Biochemist: The target is a DUF1832 domain-containing protein from a viral metagenome.

Target sequence: MKLSVLERITLQNLLPAKGSYTNLKLLRVAREALSFTDAEHKVLNFRQEGEGDKTRTVWNIQQLVDKRTNLPIKGESDFIMKMVNANPENYEMRPILEDANINLGEVVTHMIIKELKSLEEKELLDQTLFTLFEKFIVSNQSEPLKIVK

Starting minibinder: SPFFPISDSNVAEVVLRFTDDNIERIASELPGDEDAERLVRELEGAYRRDDRRAQKRALRALADYAKENGLPPSLVFLLSLLISGLQ

Folding the sequences together gives this model.
């Protein structure tokens, strides 16, 4: 299943903390699969910003790329703006990281489906949980809405 | 306005809600030594009192402990996210 950075973070927190010995082993494997590699950490640049009680975790989501070199453009905003405005066709915004293809297995997938259905029933879906609900429940159903009543 | 801004709009942020399940996960991933158990009890006590400053301090202490003891980077990352969620 292809998952964004925010979806991977959200799923890590959605997974249950308790279960049978066998289920806890599967959950540990799933949390490792959802976690970020050293290469992913390098490009995302997770960091704390703000002060005291207003500290937040932020990461890079997109970057400006020179289409001729396939390399990111870095520097001061004014300099970059002048360079792009002179030749806008040479640049584009690209995601820092493509969605990762992650295999969670059947048992963990069913746990996630159960939790997402519970949250939906309670009217607690937000935008991130909405996309996860679509990926785990709507997209995994083979044409249930096309069944003739 | 700028044609190609390299502003904060090119970053994402997250604020995670701190819950009982997070405390249980943290406890399950720590070794059973006395220092780890004390830190978890401090975090749980601060959570039950709804003391956000004490929760933040306990989470920072747990993050430092996890780094010093070579615990999984995923645990250190979770702790940093929870600290960020305590506004």
């Amino acid at each position: 299943m292809k998952l964004s950075v925010l979806e991977r973070i959200t799923l890590q927190n959605l997974l249950p903390a308790k279960g049978s010995y066998t289920n806890l082993k599967l959950l540990r494997v799933a949390r490792e699969a959802l976690s970020f590699t050293d290469a992913e950490h390098k490009v995302l640049n997770f960091r704390q910003e703000g002060e005291g009680d207003k500290t937040r975790t932020v990461w890079n989501i997109q970057q400006l790329v020179d289409k001729r070199t396939n390399l990111p453009i870095k520097g001061e905003s004014d300099f970059i703006m002048k360079m792009v405005n002179a030749n806008p066709e040479n640049y584009e915004m690209r995601p820092i990281l493509e969605d990762a293809n992650i295999n969670l297995g059947e048992v963990v997938t069913h746990m996630i489906i159960k939790e997402l259905k519970s949250l939906e029933e309670k009217e607690l879906l937000d935008q991130t949980l909405f996309t996860l609900f679509e990926k785990f429940i709507v997209s995994n159903q083979s044409e249930p809405l096309k069944i003739v009543k | 306005s700028p044609f190609f801004p390299i502003s904060d709009s090119n970053v994402a942020e997250v604020v995670l809600r701190f819950t009982d399940d997070n405390i249980e996960r943290i406890a399950s991933e720590l070794p059973g030594d006395e220092d780890a158990e004390r830190l978890v009890r401090e975090l749980e006590g601060a959570y039950r009192r709804d003391d956000r400053r004490a929760q933040k301090r306990a989470l920072r202490a747990l993050a430092d402990y996890a780094k010093e003891n070579g615990l999984p980077p995923s645990l250190v990352f979770l702790l940093s996210l929870l600290i960020s969620g305590l506004q």

Every structure and outcome here comes from computer prediction, with nothing measured in a lab.

What do F4M and Q87M do to the binder?

Structural biologist: They are expected to make little difference, so the starting sequence remains the parent sequence. Methionine replaces an aromatic ring in the first strand and an amide at the C-terminus. Neither version has a reliable placement on the target, so there are no contacts to compare.

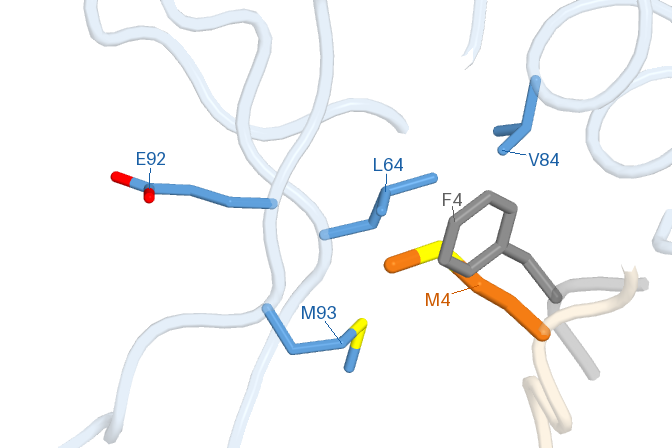
F4M is shown near target V84, E92 and M93, with the old side chain gray, the new one orange and target residues blue. The close-ups each come from a single predicted structure, whose polar contacts are dashed; a bond that most other predictions lack is treated as absent in the text.

Biochemist: What about A12D with L81D?

Structural biologist: That pair is expected to hurt and is dropped. It puts negative charges at hydrophobic positions in the second strand and fourth helix. Burying them could be costly, but the binder's placement remains too uncertain to say.

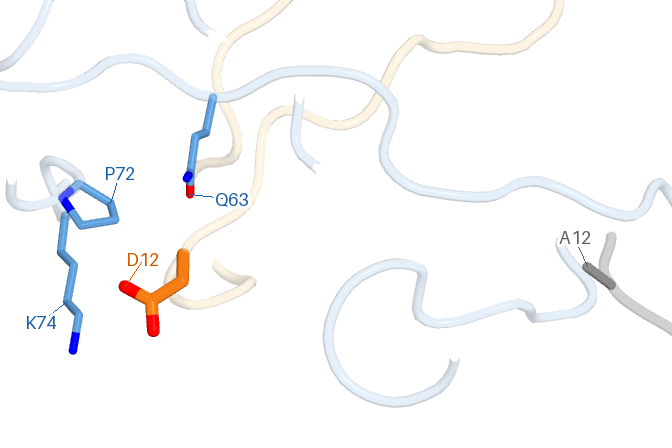
A12D is shown near target Q63, P72 and K74, with the old binder laid onto the new pose.

Biochemist: And V11Y with L86Y?

Structural biologist: These are also expected to hurt, so the parent sequence stands. Bulky tyrosines replace aliphatic side chains in the second strand and the tail. With neither version docked convincingly, contacts offer no explanation.

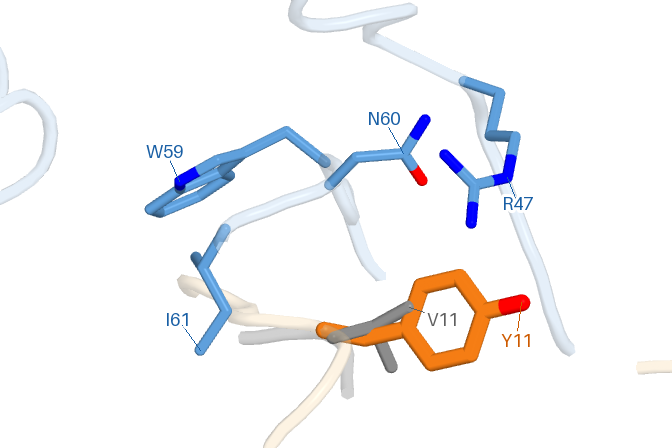
V11Y is shown with target R47, W59, N60 and I61.

Biochemist: How do I6S and R25H fare?

Structural biologist: They are expected to help, and both enter the parent sequence. The binder now takes up a credible position, with H25 in its first helix against target R31, while its loop residue S6 makes no lasting contact. Removing an arginine may relieve repulsion from target R31, though the two edits' effects can't be separated.

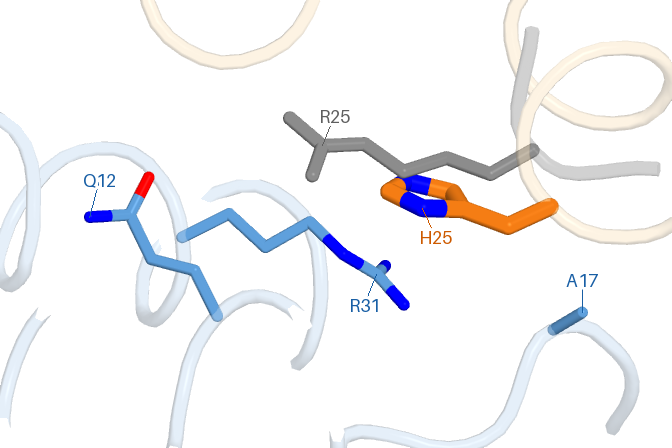
R25H is shown with target Q12, A17 and R31.

Biochemist: What does L16M do alone?

Structural biologist: It is expected to hurt, so leucine stays. In this binder loop, leucine rests against target I9 and N13, whereas methionine meets only N13. Binder F4 also loses contact with target M81. The branched side chain probably fits here better than the flexible, linear one.

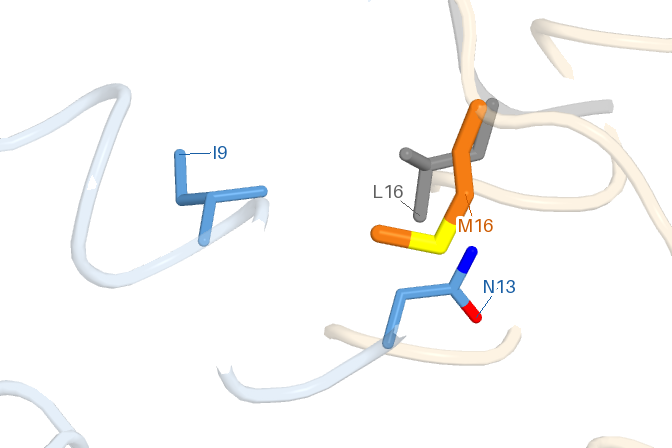
L16M is shown with target I9 and N13.

Biochemist: What happens with N10D and E29W?

Structural biologist: Together they are expected to hurt, and neither is kept. Binder loop residue N10 pairs its backbone with target I61 and hydrogen-bonds to target Q62, while E29 in the binder's first helix has no stable partner. After the edits the docking becomes uncertain, and either could be responsible.

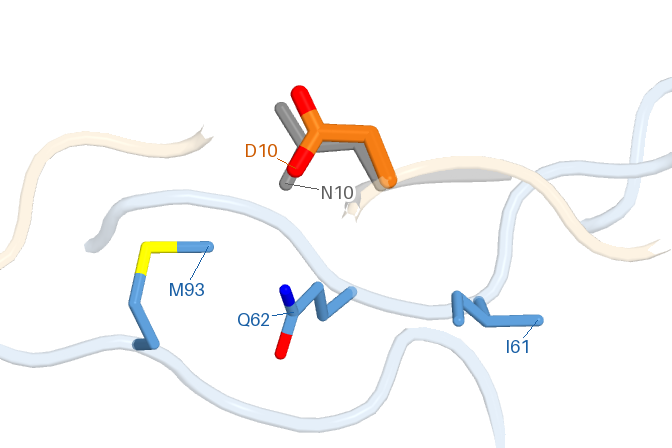
N10D is shown with target I61, Q62 and M93.

Biochemist: How about P2N with D21N?

Structural biologist: This pair is expected to help and is carried forward. In the binder's first helix, D21 only grazes target A17, but N21 hydrogen-bonds to the backbone of target L15 and A17. An amide can donate hydrogen bonds to carbonyls, which a charged aspartate cannot. That may outweigh the bonds to target Q62 that binder S9 and N10 lose. Binder loop position 2 has no persistent contact either way, but could still contribute.

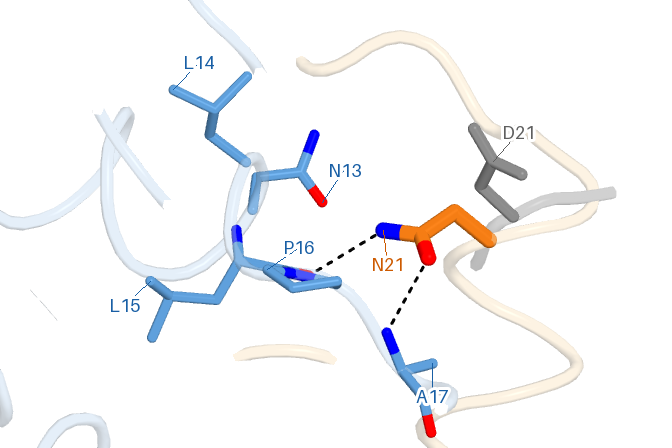
D21N is shown with target L14, L15, P16 and A17.

Biochemist: What comes of N10T and V14Y?

Structural biologist: They are expected to hurt badly and are discarded. In the parent sequence, second-strand V14 nestles against target L6 and W59 and pairs its backbone with target T57, as binder N10 does with target I61. The edited binder has no dependable placement. Tyrosine may be too large for that hydrophobic spot, although threonine could also disturb the loop.

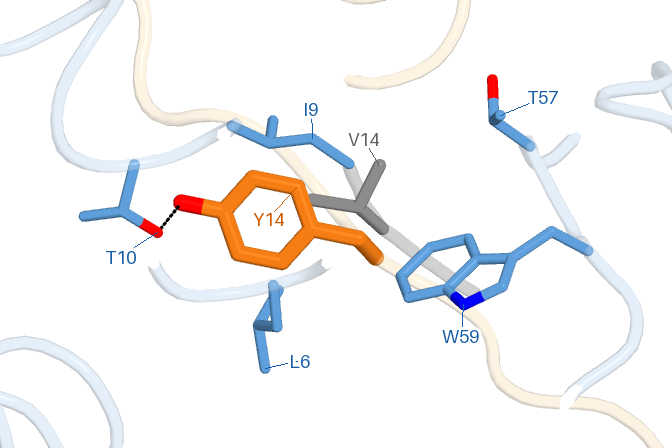
V14Y is shown with target L6, I9, T57 and W59.

Biochemist: And E13Y by itself?

Structural biologist: It is expected to help, and it joins the parent sequence. This second-strand position gives up a salt bridge to target R56 but still lies against it, plausibly because an aromatic ring suits arginine's flat, charged group. The backbones of binder S80 and S84 gain hydrogen bonds to target T57 and R56, respectively. Meanwhile, binder V14 and S84 lose bonds to target T57, and binder H25 loses its bond to target R31.

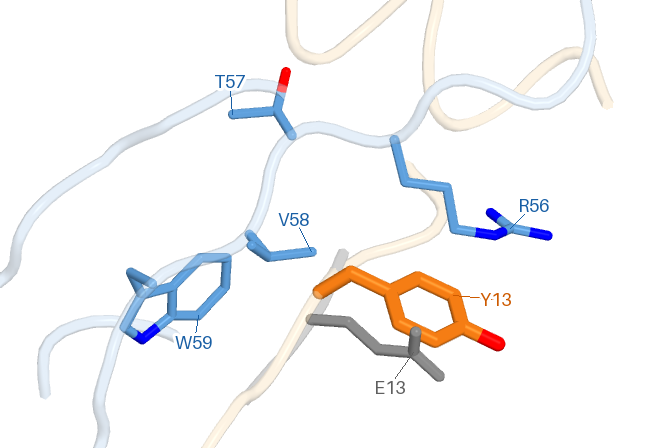
E13Y is shown with target R56, T57, V58 and W59.

Biochemist: What does Q87N change?

Structural biologist: The expected effect is neutral, so glutamine stays. Binder Q87 hydrogen-bonds to the backbone of target K54 and T55 and leans on K54 and R56. The shorter asparagine keeps the T55 bond and touches target D53, which gains a salt bridge with binder K56. The exchanges seem to balance.

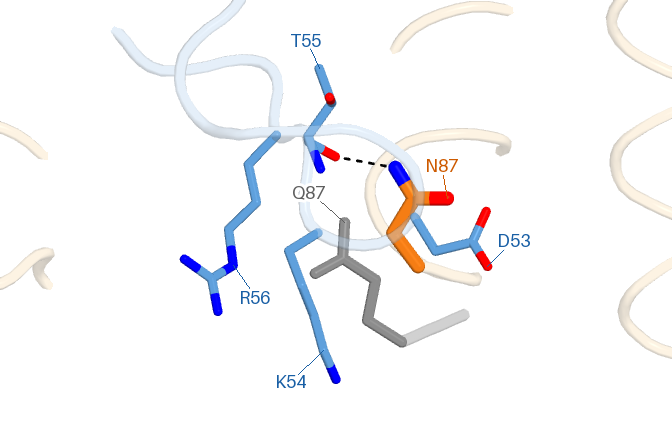
Q87N is shown with target D53, K54, T55 and R56.

Biochemist: What about S28N?

Structural biologist: That edit is expected to hurt and is left out. Serine in the binder's first helix has no regular partner, whereas asparagine hydrogen-bonds to the backbone of target A17. However, binder S84 loses its backbone bond to target R56, so the new contact may come at the expense of the fit elsewhere.

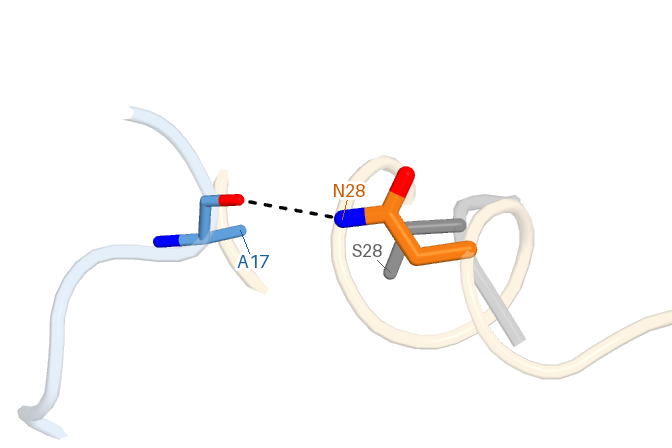
S28N is shown with target A17.

Biochemist: How does the design with V11E and N21Q do?

Structural biologist: Those edits are expected to hurt a great deal, and the parent sequence is unchanged. Binder E11 keeps valine's contact with target V58 and forms a salt bridge with target R47, but sits near the target's negatively charged E49. The longer binder Q21 bonds to the target backbone at L14 and L15 instead of L15 and A17. Among other shifts, binder R17 and S80 lose backbone bonds to target N13 and T57, while binder V14 regains its pairing with T57. This design alone can't assign the blame.

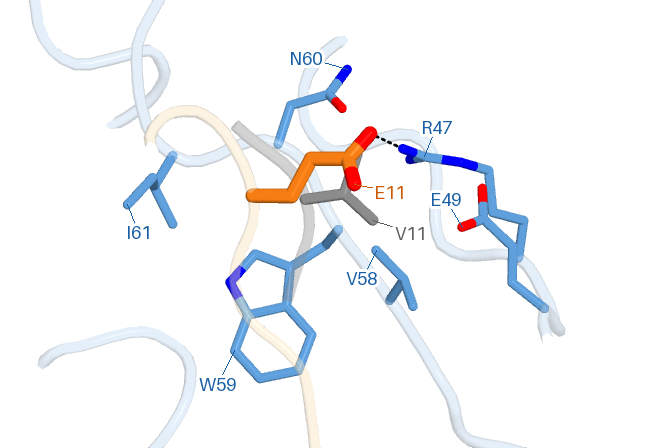
V11E is shown with target R47, E49 and V58.

Biochemist: And V15M with N22S?

Structural biologist: They are expected to hurt severely, so both are dropped. Binder loop position 15 loses its faint contact with target R56. In the binder's first helix, S22 still hydrogen-bonds to target N13, but neighbouring N21 trades its bonds to target L15 and A17 for L14. Binder F77 also leaves target H41. The pair may alter how the helices sit.

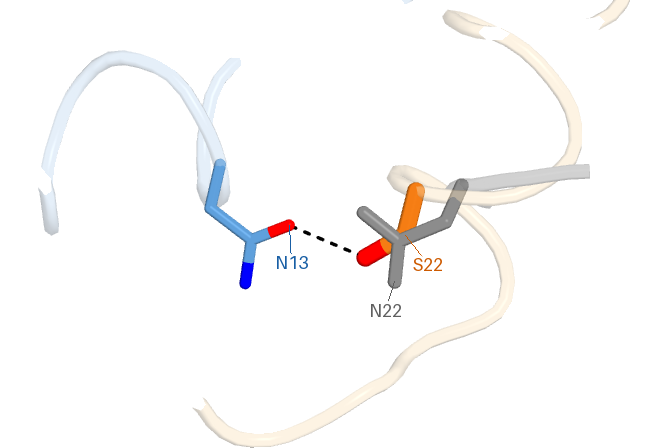
N22S is shown with target N13.

Biochemist: What do N22H and Q87N do together?

Structural biologist: This combination is expected to hurt greatly and is not kept. Binder H22 retains the hydrogen bond to target N13, while binder N87 touches target D53 and loses glutamine's bonds to the target backbone. Binder L16 parts from target I9, and binder R17 loses its bond to target N13. Since Q87N alone is neutral in this parent sequence, suspicion falls on N22H or the combination.

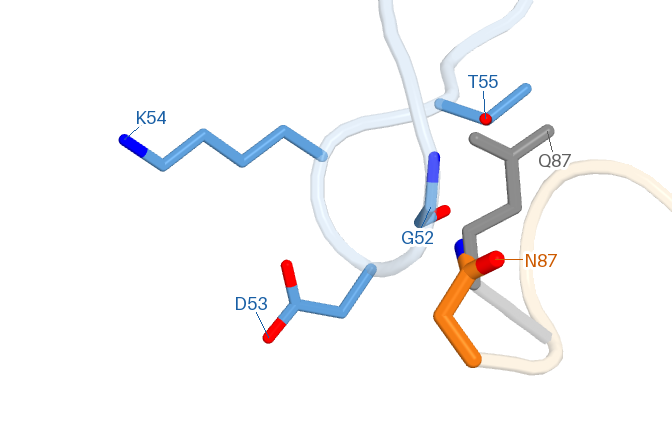
Q87N is shown near target D53, K54 and T55, with the old binder laid onto the new pose.

Biochemist: How about S9M and A12Y?

Structural biologist: They are expected to hurt substantially, and neither stays. Binder loop position 9 loses its light touch on target I61 and Q62. Binder Y12 keeps alanine's backbone pairing and contact with target W59 and also reaches target I61. These modest changes don't explain so large a setback.

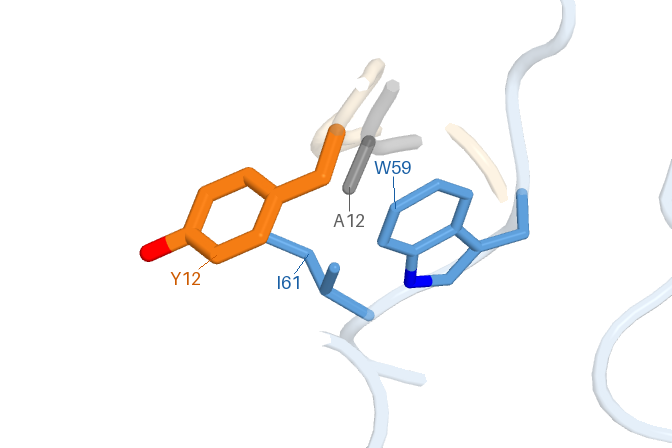
A12Y is shown with target W59 and I61.

Biochemist: What about S9G and V11E?

Structural biologist: These are expected to help, and both enter the parent sequence. Binder G9 makes a backbone hydrogen bond to target Q62, perhaps because glycine lets the loop bend more freely. Binder E11 exchanges contact with target V58 for a salt bridge to target R47, again near E49. Binder N2 gains a bond to target D126, and binder F3 settles against target L6 and W59, though binder A12 no longer leans on W59. V11E also appears in a much poorer design, so its companion edit seems to matter.

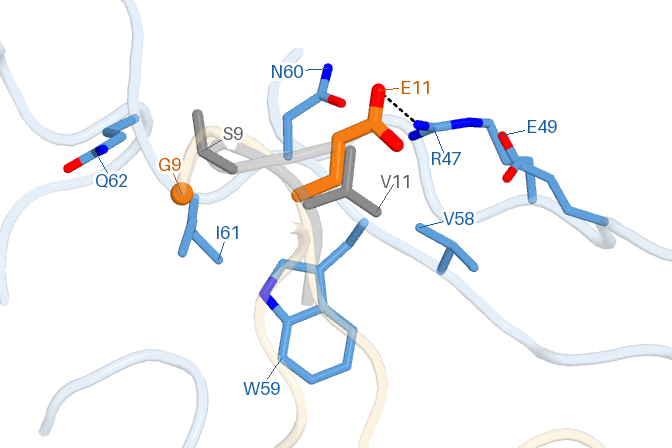
V11E and S9G are shown with target R47, E49, V58 and Q62.

Biochemist: What do N22H and Q87N do in this parent sequence?

Structural biologist: Here too they are expected to hurt, and they are set aside. Where binder Q87 merely brushes target D53, N87 contacts target D53 and K54 and hydrogen-bonds to T55 and R56. Binder H22 keeps the bond to target N13 and presses against it, but binder L16 and R17 lose their contacts there. The larger ring may crowd its neighbours.

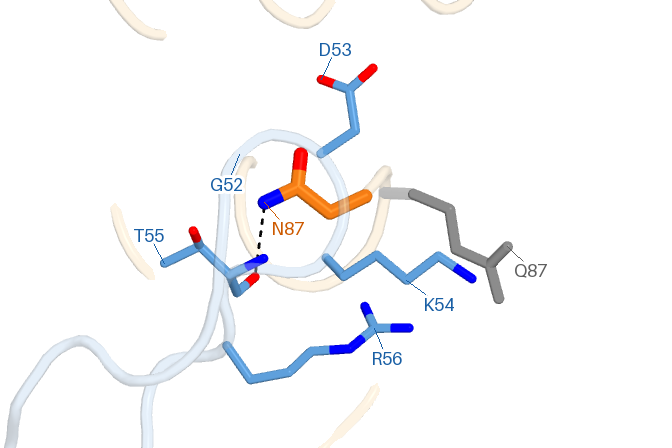
Q87N is shown with target D53, K54, T55 and R56.

Biochemist: And V14I?

Structural biologist: No real change is expected, so valine stays. Isoleucine keeps the strand's contacts with target L6 and W59 and adds I9, while binder R60 loses its salt bridge to target D53. There appears to be room for an extra carbon, but no net benefit.

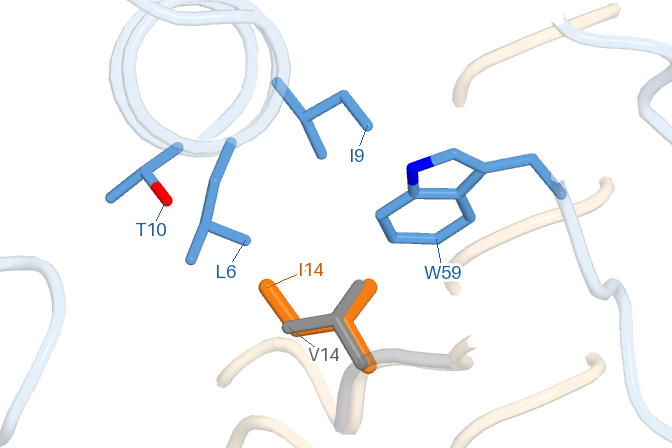
V14I is shown with target L6, I9, T10 and W59.

Biochemist: Which design is best overall?

Structural biologist: The one carrying P2N, I6S, S9G, V11E, E13Y, D21N and R25H. Together these edits are expected to help greatly relative to the start, and the interface is predicted with confidence.

Final sequence: SNFFPSSDGNEAYVVLRFTDNNIEHIASELPGDEDAERLVRELEGAYRRDDRRAQKRALRALADYAKENGLPPSLVFLLSLLISGLQ

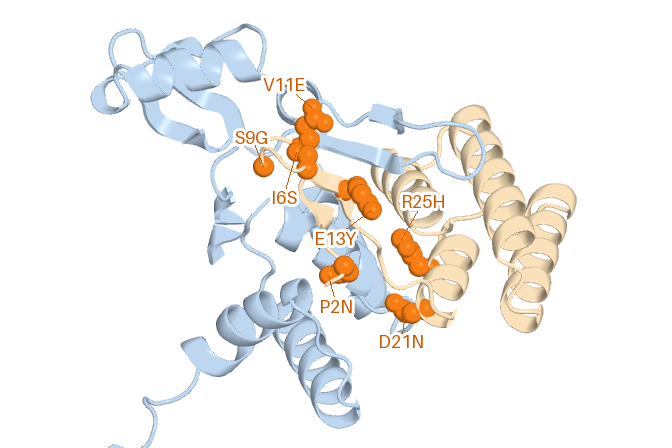
The whole final complex is shown with the target pale blue, the binder pale orange and side chains that differ from the start as orange spheres.

Biochemist: So what does this target want from a binder?

Structural biologist: The predictions favor backbone pairing from binder N10 and A12 to target I61 and W59, supported by hydrophobic side chains. Binder F3 and V14 cover target L6 and W59, and binder L16, F77 and L81 gather around target I9, with F77 also reaching target F36, H41 and F46. On the binder, valine or isoleucine suits position 14, leucine is preferred to methionine at 16, and tyrosine is preferred to glutamate at 13, beside target R56.

The favored polar contacts run from binder N21 to the backbone of target L15 and A17, from binder N22 to target N13, and from binder H25 to target R31. Salt bridges link binder E11 to target R47 and binder R53 and R60 to target D53.

The predictions disfavor asparagine at binder position 28. They also disfavor designs with bulky residues at 9 and 12, tyrosine at 14, or replacements for the asparagines at 10, 21 and 22, although that evidence comes from paired edits. An added contact is not enough by itself: the predictions favor side chains that fit along with the rest of the interface.